Interviewer: The target is the interleukin-4 inducing immunoglobulin-binding domain-containing protein from Schistosoma haematobium.

Target sequence: MSANSMFLIALLSYTLINHLVSCKYYVRLHNGTNGASTEVNKSVGSLSPPWIPGSVCVPLIHDSKGQPPYWRLYEDVNYSGKDTAIGHGACIDDFMKSGLRRISSIQKCVYKKNETV

Starting minibinder: GKEEKKYYLQVFNKNGRIIFFLELEITREEALEIFRKEFEFYTGEPLPKDFSEDFNFPSKKLEKKGYTFEIGEKPLFLQQ

Structure prediction before any mutation:
């Protein structure tokens, strides 16, 4: 087997592994009504510059296994300051209703099972 | 009330899985309006008129067509 074939196989394996570990769960931040969007699929401790979207959505994944995550959006870096949360199937259609002036960090969160009042 | 508070809304399907979650800093009236819209979306029926009249507890639940709808001020099962 040639070195080029081994290299290509390794690259294909690497890309397949990365594709398989790509989260299908994300929060999408929209720039205005029809502007560009950015998808965040993991916790981000610092958004530089801070993001000020028009709207924020988490898509409904109909065929997901297990419980999808929710997302906590923070005004300050490192999951600090004023925050709000958005989860599977929801949109903040006007970011000003979030109570935040900006997003500087985003935390991927899990629901606690069986925690009650 | 006209005071803005941190409200949450959530919907569970018949298997107990959360299919909608939202936390906002809004008035009680705004939170109830979002709740009404989600209830009508999932059930196809209007929210009962008396639902908002006794909402004085930390949370309130409504079950319809296999869904469980919850609105409140403190989402007690969520974690940071």
């Amino acid at each position: 087997m040639s070195a080029n074939s081994m290299f290509l196989i390794a690259l294909l394996s690497y890309t397949l592994i990365n594709h398989l570990v790509s989260c299908k769960y994300y929060v999408r931040l929209h720039n205005g009504t029809n502007g560009a969007s950015t998808e965040v699929n993991k916790s981000v401790g610092s958004l530089s510059p801070p993001w000020i979207p028009g709207s924020v959505c988490v898509p409904l994944i109909h065929d997901s296994k297990g419980q999808p995550p929710y997302w906590r959006l923070y005004e300050d870096v490192n999951y600090s300051g004023k925050d709000t949360a958005i989860g599977h199937g929801a949109c903040i259609d006007d970011f000003m209703k979030s109570g935040l002036r900006r997003i500087s960090s985003i935390q991927k969160c899990v629901y606690k099972k069986n925690e009650t009042v | 009330g006209k005071e803005e508070k941190k409200y949450y809304l959530q919907v569970f399907n018949k298997n107990g899985r959360i299919i909608f979650f939202l936390e906002l800093e809004i008035t009680r009236e705004e939170a109830l309006e979002i709740f009404r819209k989600e209830f009508e979306f999932y059930t196809g029926e209007p929210l009962p008129k008396d639902f908002s009249e006794d909402f004085n507890f930390p949370s309130k639940k409504l079950e319809k067509k296999g869904y469980t709808f919850e609105i409140g001020e403190k989402p007690l099962f969520l974690q940071q």

Designer: All structures and binding effects here are computed predictions, not measurements.

Interviewer: By your best estimate, does L24E+F77A strengthen, weaken or preserve binding?

Designer: It weakens it greatly, by this estimate. Binder L24, in the second strand, rests against target I92, while loop residue F77 only grazes target K112. The mutant has no reliable bound arrangement. Putting a charge against isoleucine is a plausible cause, but the loss of the ring could also matter.

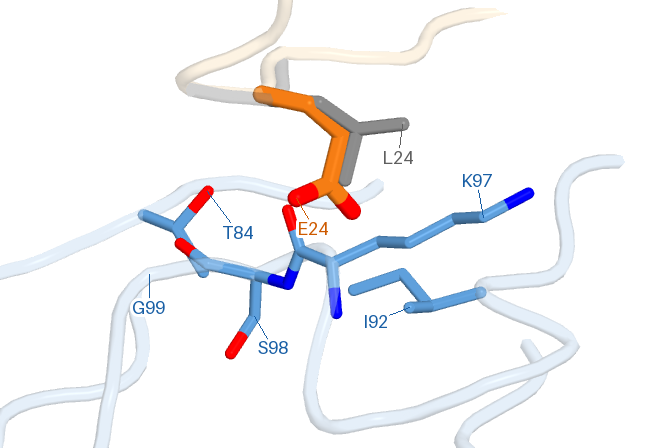
L24E laid onto the earlier pose near target T84, I92 and S98, with the old side chain gray, the new one orange and target residues blue. Throughout, dashed lines are the polar contacts of just the one model drawn; some don't hold up in repeat predictions, and the text doesn't count them.

Interviewer: Does E23I+L24N hold onto the target as well as the starting design?

Designer: No, it is predicted to hold far less well, with no convincing placement. Binder E23 forms a salt bridge with target R72 and backbone hydrogen bonds with target T84 and A85. Isoleucine cannot keep the salt bridge, and asparagine makes a polar partner for target I92. Either could be responsible.

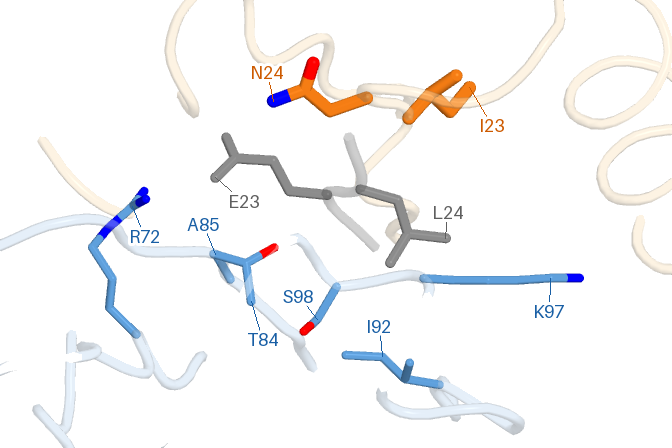
E23I+L24N laid onto the earlier pose near target R72, A85 and I92.

Interviewer: Does E23R alone lose or gain affinity?

Designer: It loses a great deal of predicted affinity, and no dependable complex emerges. Binder E23 lies near both R72 and D83 on the target. Arginine would relieve the repulsion from D83 but confront R72 with another positive charge, so I infer that pairing with R72 matters more.

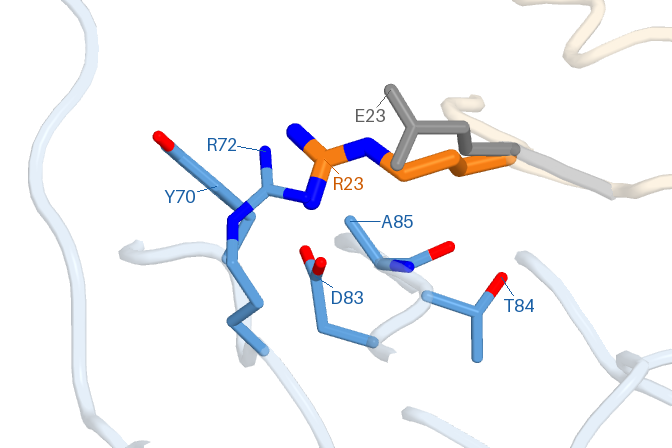
E23R laid onto the earlier pose near target R72, D83 and A85.

Interviewer: Were the binder to carry L22Y+E25S, how would it fare?

Designer: Likely far worse than the running best, still the starting design. In the second strand, binder L22 nestles against target I86, A90 and I92, and binder E25 pairs with target K82. The mutant's position is uncertain. Tyrosine may be too bulky for that nonpolar patch, and serine gives up the salt bridge.

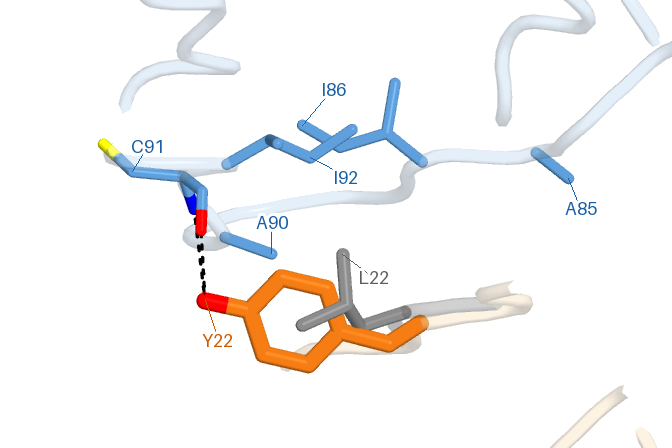
L22Y beside target I86, A90 and I92.

Interviewer: What's the binding verdict on K6P+L76I?

Designer: Unfavorable: much weaker predicted binding, without a credible docked structure. Binder K6, in the first strand, makes a salt bridge to target D83 and a hydrogen bond to its backbone. Loop residue L76 has no lasting contact. I suspect the proline, which removes the charge and suits strands poorly, though it isn't tested alone.

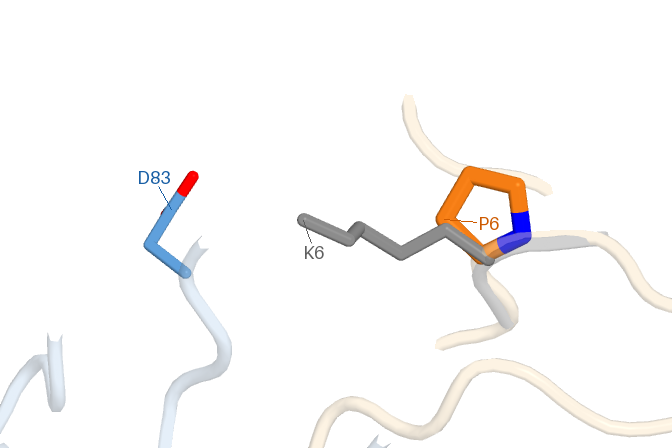
K6P laid onto the earlier pose beside target D83.

Interviewer: Does Q10L help or hurt?

Designer: It helps, in the prediction, and becomes the running best. Neither glutamine nor leucine at this spot in the binder's first strand touches the target consistently, so contacts don't explain the gain. Leucine might stabilize the binder's own fold.

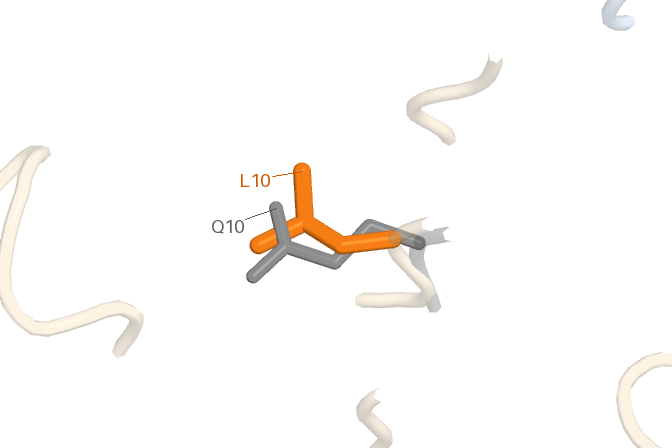
Q10L, with no target residue close enough to be drawn.

Interviewer: With Q10L carried forward, what is your estimate for I18L+E30D?

Designer: It weakens binding sharply, by this estimate. Binder I18, in a loop, leans on target Y111, and E30, in the first helix, just brushes target K97. Both mutations look mild, yet the complex becomes unreliable. Isoleucine's branching may matter, or aspartate may unsettle the helix; the contacts don't decide it.

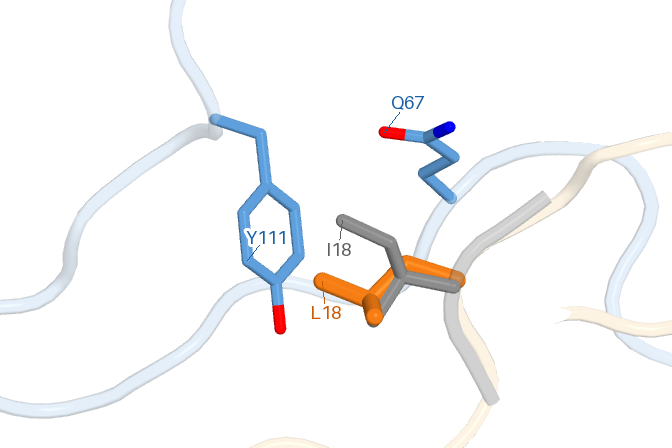
I18L laid onto the earlier pose near target Q67 and Y111.

Interviewer: Does F21Y+Y42F hold on as well as the running best?

Designer: No, its predicted hold is far poorer, and where it sits is unclear. Binder F21, in the second strand, fits among target Y70, A85, G87 and Y111, with a backbone hydrogen bond to G87. Binder Y42, in the first helix, makes no steady contact. The site around F21 may not accept a hydroxyl, although Y42F could also disturb the fold.

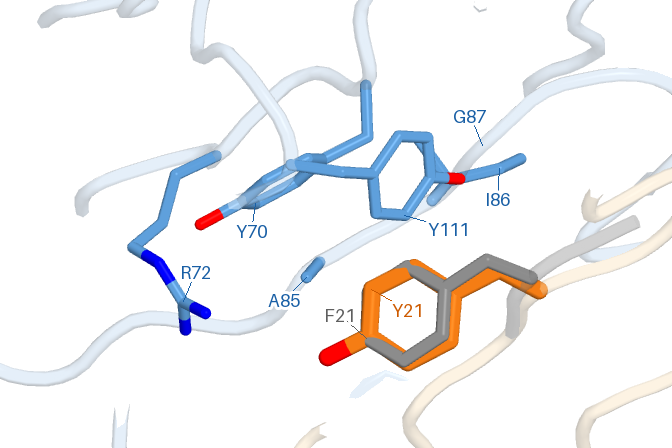
F21Y among target Y70, A85, G87 and Y111.

Interviewer: Does E25P lose or gain affinity?

Designer: It loses heavily in predicted affinity, leaving no trustworthy pose. Proline removes the binder's salt bridge to target K82, as serine would in the earlier mutant, and may also distort the strand. Both results fit a need for that charge, without proving it.

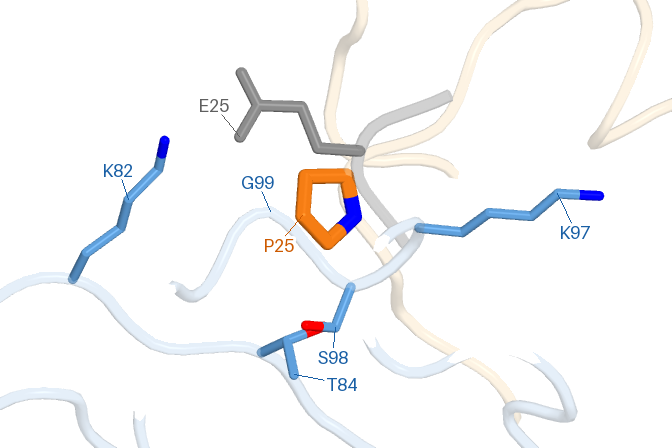
E25P laid onto the earlier pose near target K82 and T84.

Interviewer: How would a binder with F20Q fare?

Designer: Likely far worse than the running best. Binder F20, in the second strand, lays its ring over target G89 and A90. With glutamine, the binder finds no convincing position. These small target residues probably leave a surface that a flat ring covers better than a flexible polar chain.

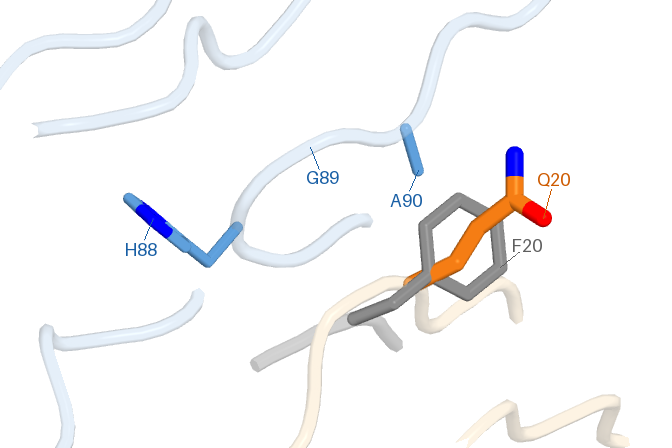
F20Q beside target H88, G89 and A90.

Interviewer: What's the verdict on R17I+L78E?

Designer: Favorable: stronger predicted binding, and both join the running best. These are loop positions in the binder. R17 rests on target Q67, whereas I17 only skims target G66, Q67 and P68. L78 lies against target Y70, whereas E78 forms a salt bridge with target K112. Binder I18 also gains packing on target Q67, and binder I19 on target L60, while binder F20 loses its packing on target G89. The new charge pair and shifted packing could both contribute.

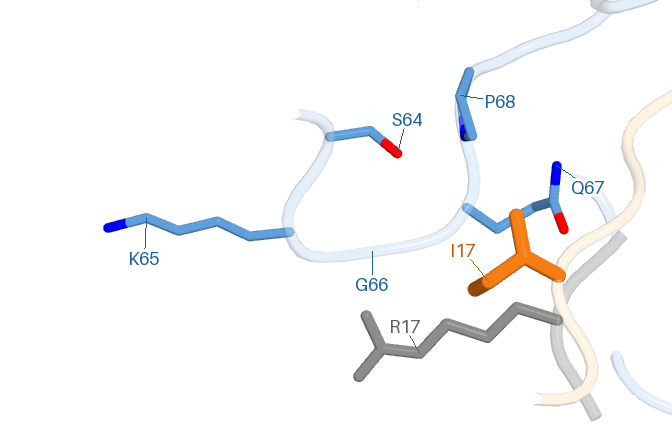
R17I beside target G66, Q67 and P68.

Interviewer: Does adding I17L+F21E help or hurt?

Designer: It hurts badly, in the prediction, and no reliable complex remains. Binder I17 has only glancing contacts, but binder F21 is surrounded by target Y70, A85, I86, G87 and Y111. A charge in that largely nonpolar site is the likelier problem, though the mutations aren't separated.

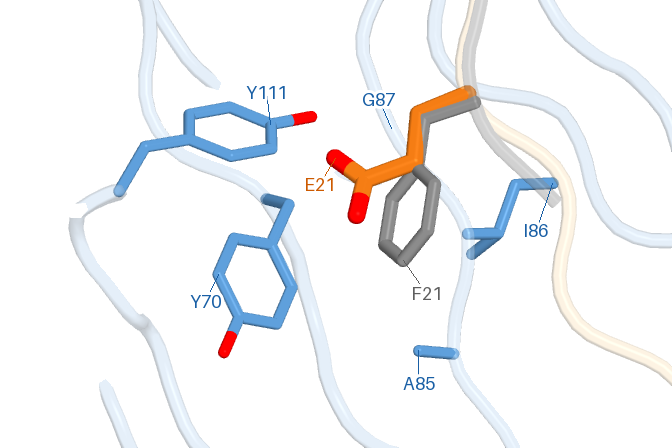
F21E laid onto the earlier pose among target Y70, A85, I86 and Y111.

Interviewer: Would you estimate that K6M+F77Y strengthens, weakens or preserves binding?

Designer: Weakens, by this estimate. Methionine at binder position 6 hardly reaches target D83, losing lysine's salt bridge and hydrogen bond. In the running best, binder F77 lies against target Y70, Y111 and K112, while Y77 keeps no steady contact. Either loss could contribute.

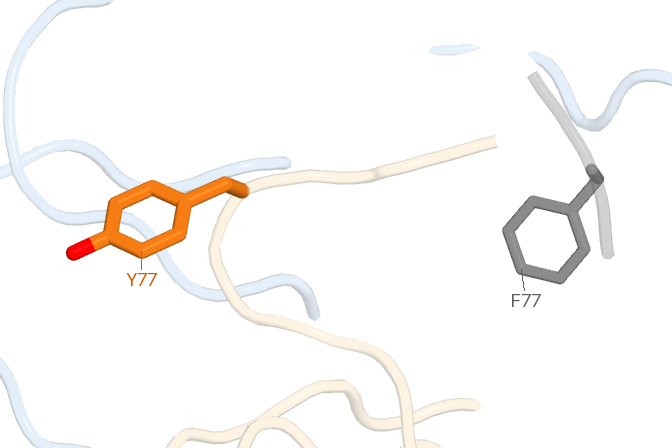
F77Y with the old binder laid onto the new pose, and no target residue close enough to be drawn.

Interviewer: Does I19M+L24W hold on as well?

Designer: No, it is predicted to hold less well. Binder M19, in the second strand, meets target L60 just as I19 does. Binder W24 keeps leucine's contacts with target I92 and S98, and adds packing and a hydrogen bond to the backbone of target K97. Binder residues 16 to 18 gain contacts too. The contacts therefore don't explain the decline, and having more is no guarantee of improvement.

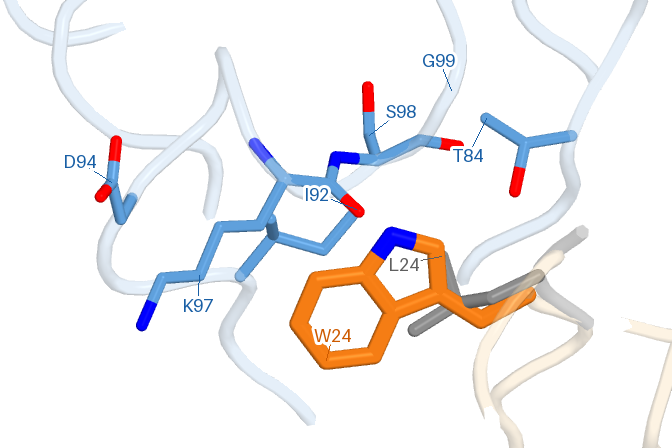
L24W beside target I92, K97 and S98.

Interviewer: Does F77M+Q79D lose or gain affinity?

Designer: Neither, as predicted, so the running best stays. In the binder's terminal loop, F77 touches target Y70, Y111 and K112, and Q79 touches target R72 and C109. Neither replacement keeps a steady contact. This suggests those contacts are dispensable, and points tentatively to K6M as the trouble in K6M+F77Y.

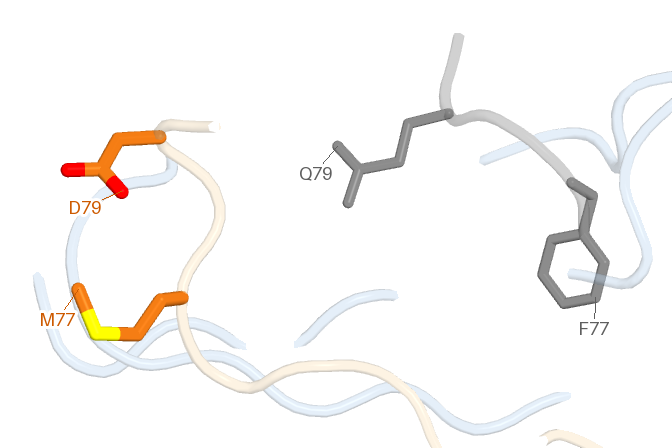
F77M+Q79D with the old binder laid onto the new pose, and no target residue close enough to be drawn.

Interviewer: Were the binder to carry L22F+K61L, how would it fare?

Designer: Likely worse than the running best. Binder L22 fits against target I86, A90 and I92, but F22 merely brushes target A85 and I86. Binder position 61, in the third strand, has no steady contact either way. A new backbone hydrogen bond from binder I18 to target H88 doesn't compensate. Taken with L22Y, this suggests rings fit poorly here, although each comes with another mutation.

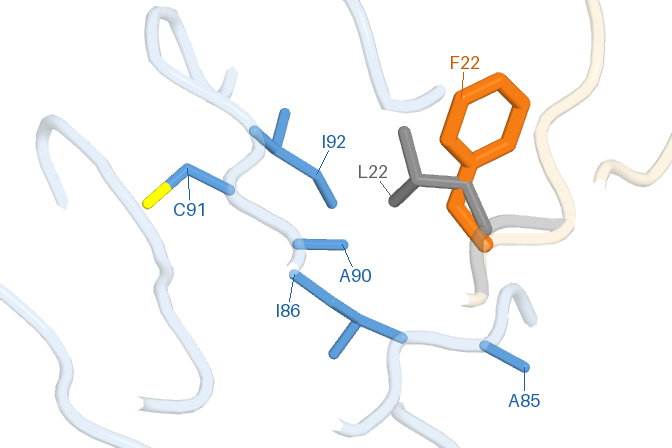
L22F beside target A85, I86, A90 and I92.

Interviewer: What's the verdict on F20Y+L76P?

Designer: Favorable: stronger predicted binding, so both are kept. Like phenylalanine, binder Y20 covers target A90 and makes a backbone hydrogen bond with target H88. Binder P76 lightly touches target K112 and N114, where leucine has no steady contact. Meanwhile, binder K6 loses its hydrogen bond to the backbone of target D83, and binder L22 loses contact with target A90. The contacts don't clearly explain the gain, though proline might stiffen the loop.

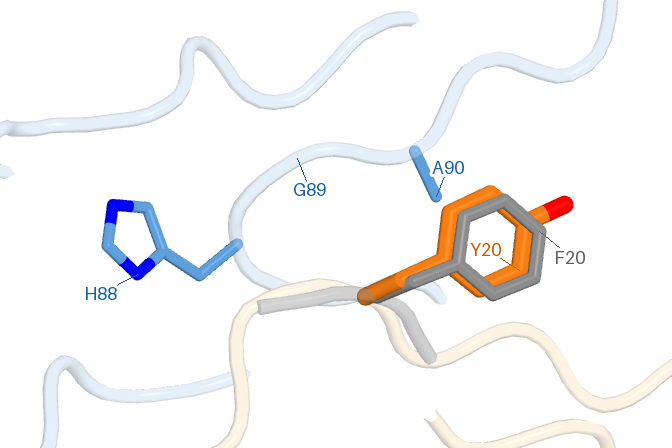
F20Y beside target H88, G89 and A90.

Interviewer: Which design is best overall?

Designer: The one carrying Q10L+R17I+F20Y+L76P+L78E. It is predicted to bind far better than the start, with a confidently modelled interface.

Final sequence: GKEEKKYYLLVFNKNGIIIYFLELEITREEALEIFRKEFEFYTGEPLPKDFSEDFNFPSKKLEKKGYTFEIGEKPPFEQQ

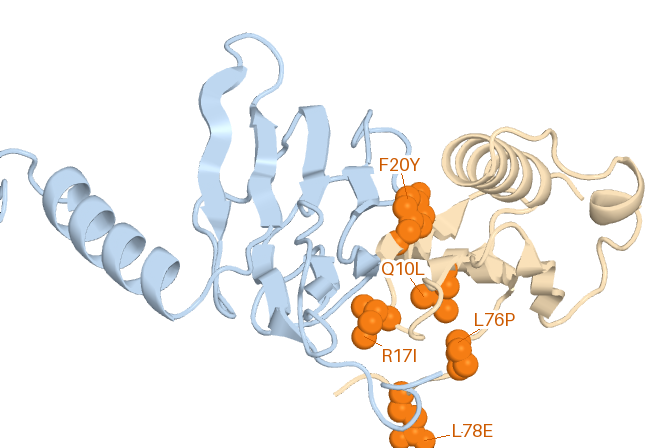
The whole final complex, with the target pale blue, the binder pale orange and side chains that differ from the start as orange spheres.

Interviewer: What does this target want from a binder?

Designer: The predictions favor a strand whose backbone pairs with target A85, G87 and H88, with binder positions 20 to 25 carrying the interface. They favor phenylalanine or tyrosine at 20 over target A90, and phenylalanine at 21 between target Y70 and Y111. Leucine suits 22 and 24 beside target I92, and the neighboring isoleucines at 18 and 19 reach target Y111 and L60.

They also favor matched charges: binder E23 with target R72, binder E25 with target K82, and binder K6 with target D83. The terminal loop seems more forgiving, and the salt bridge from binder E78 is not a steady feature of the final model.

On the binder, the predictions argue against reversing the charge at 23, putting proline at 25 or putting glutamine at 20. Less certainly, since the evidence comes from paired mutations, they discourage proline at 6, polar groups at 21 and 24, and bulky rings at 22 and 24.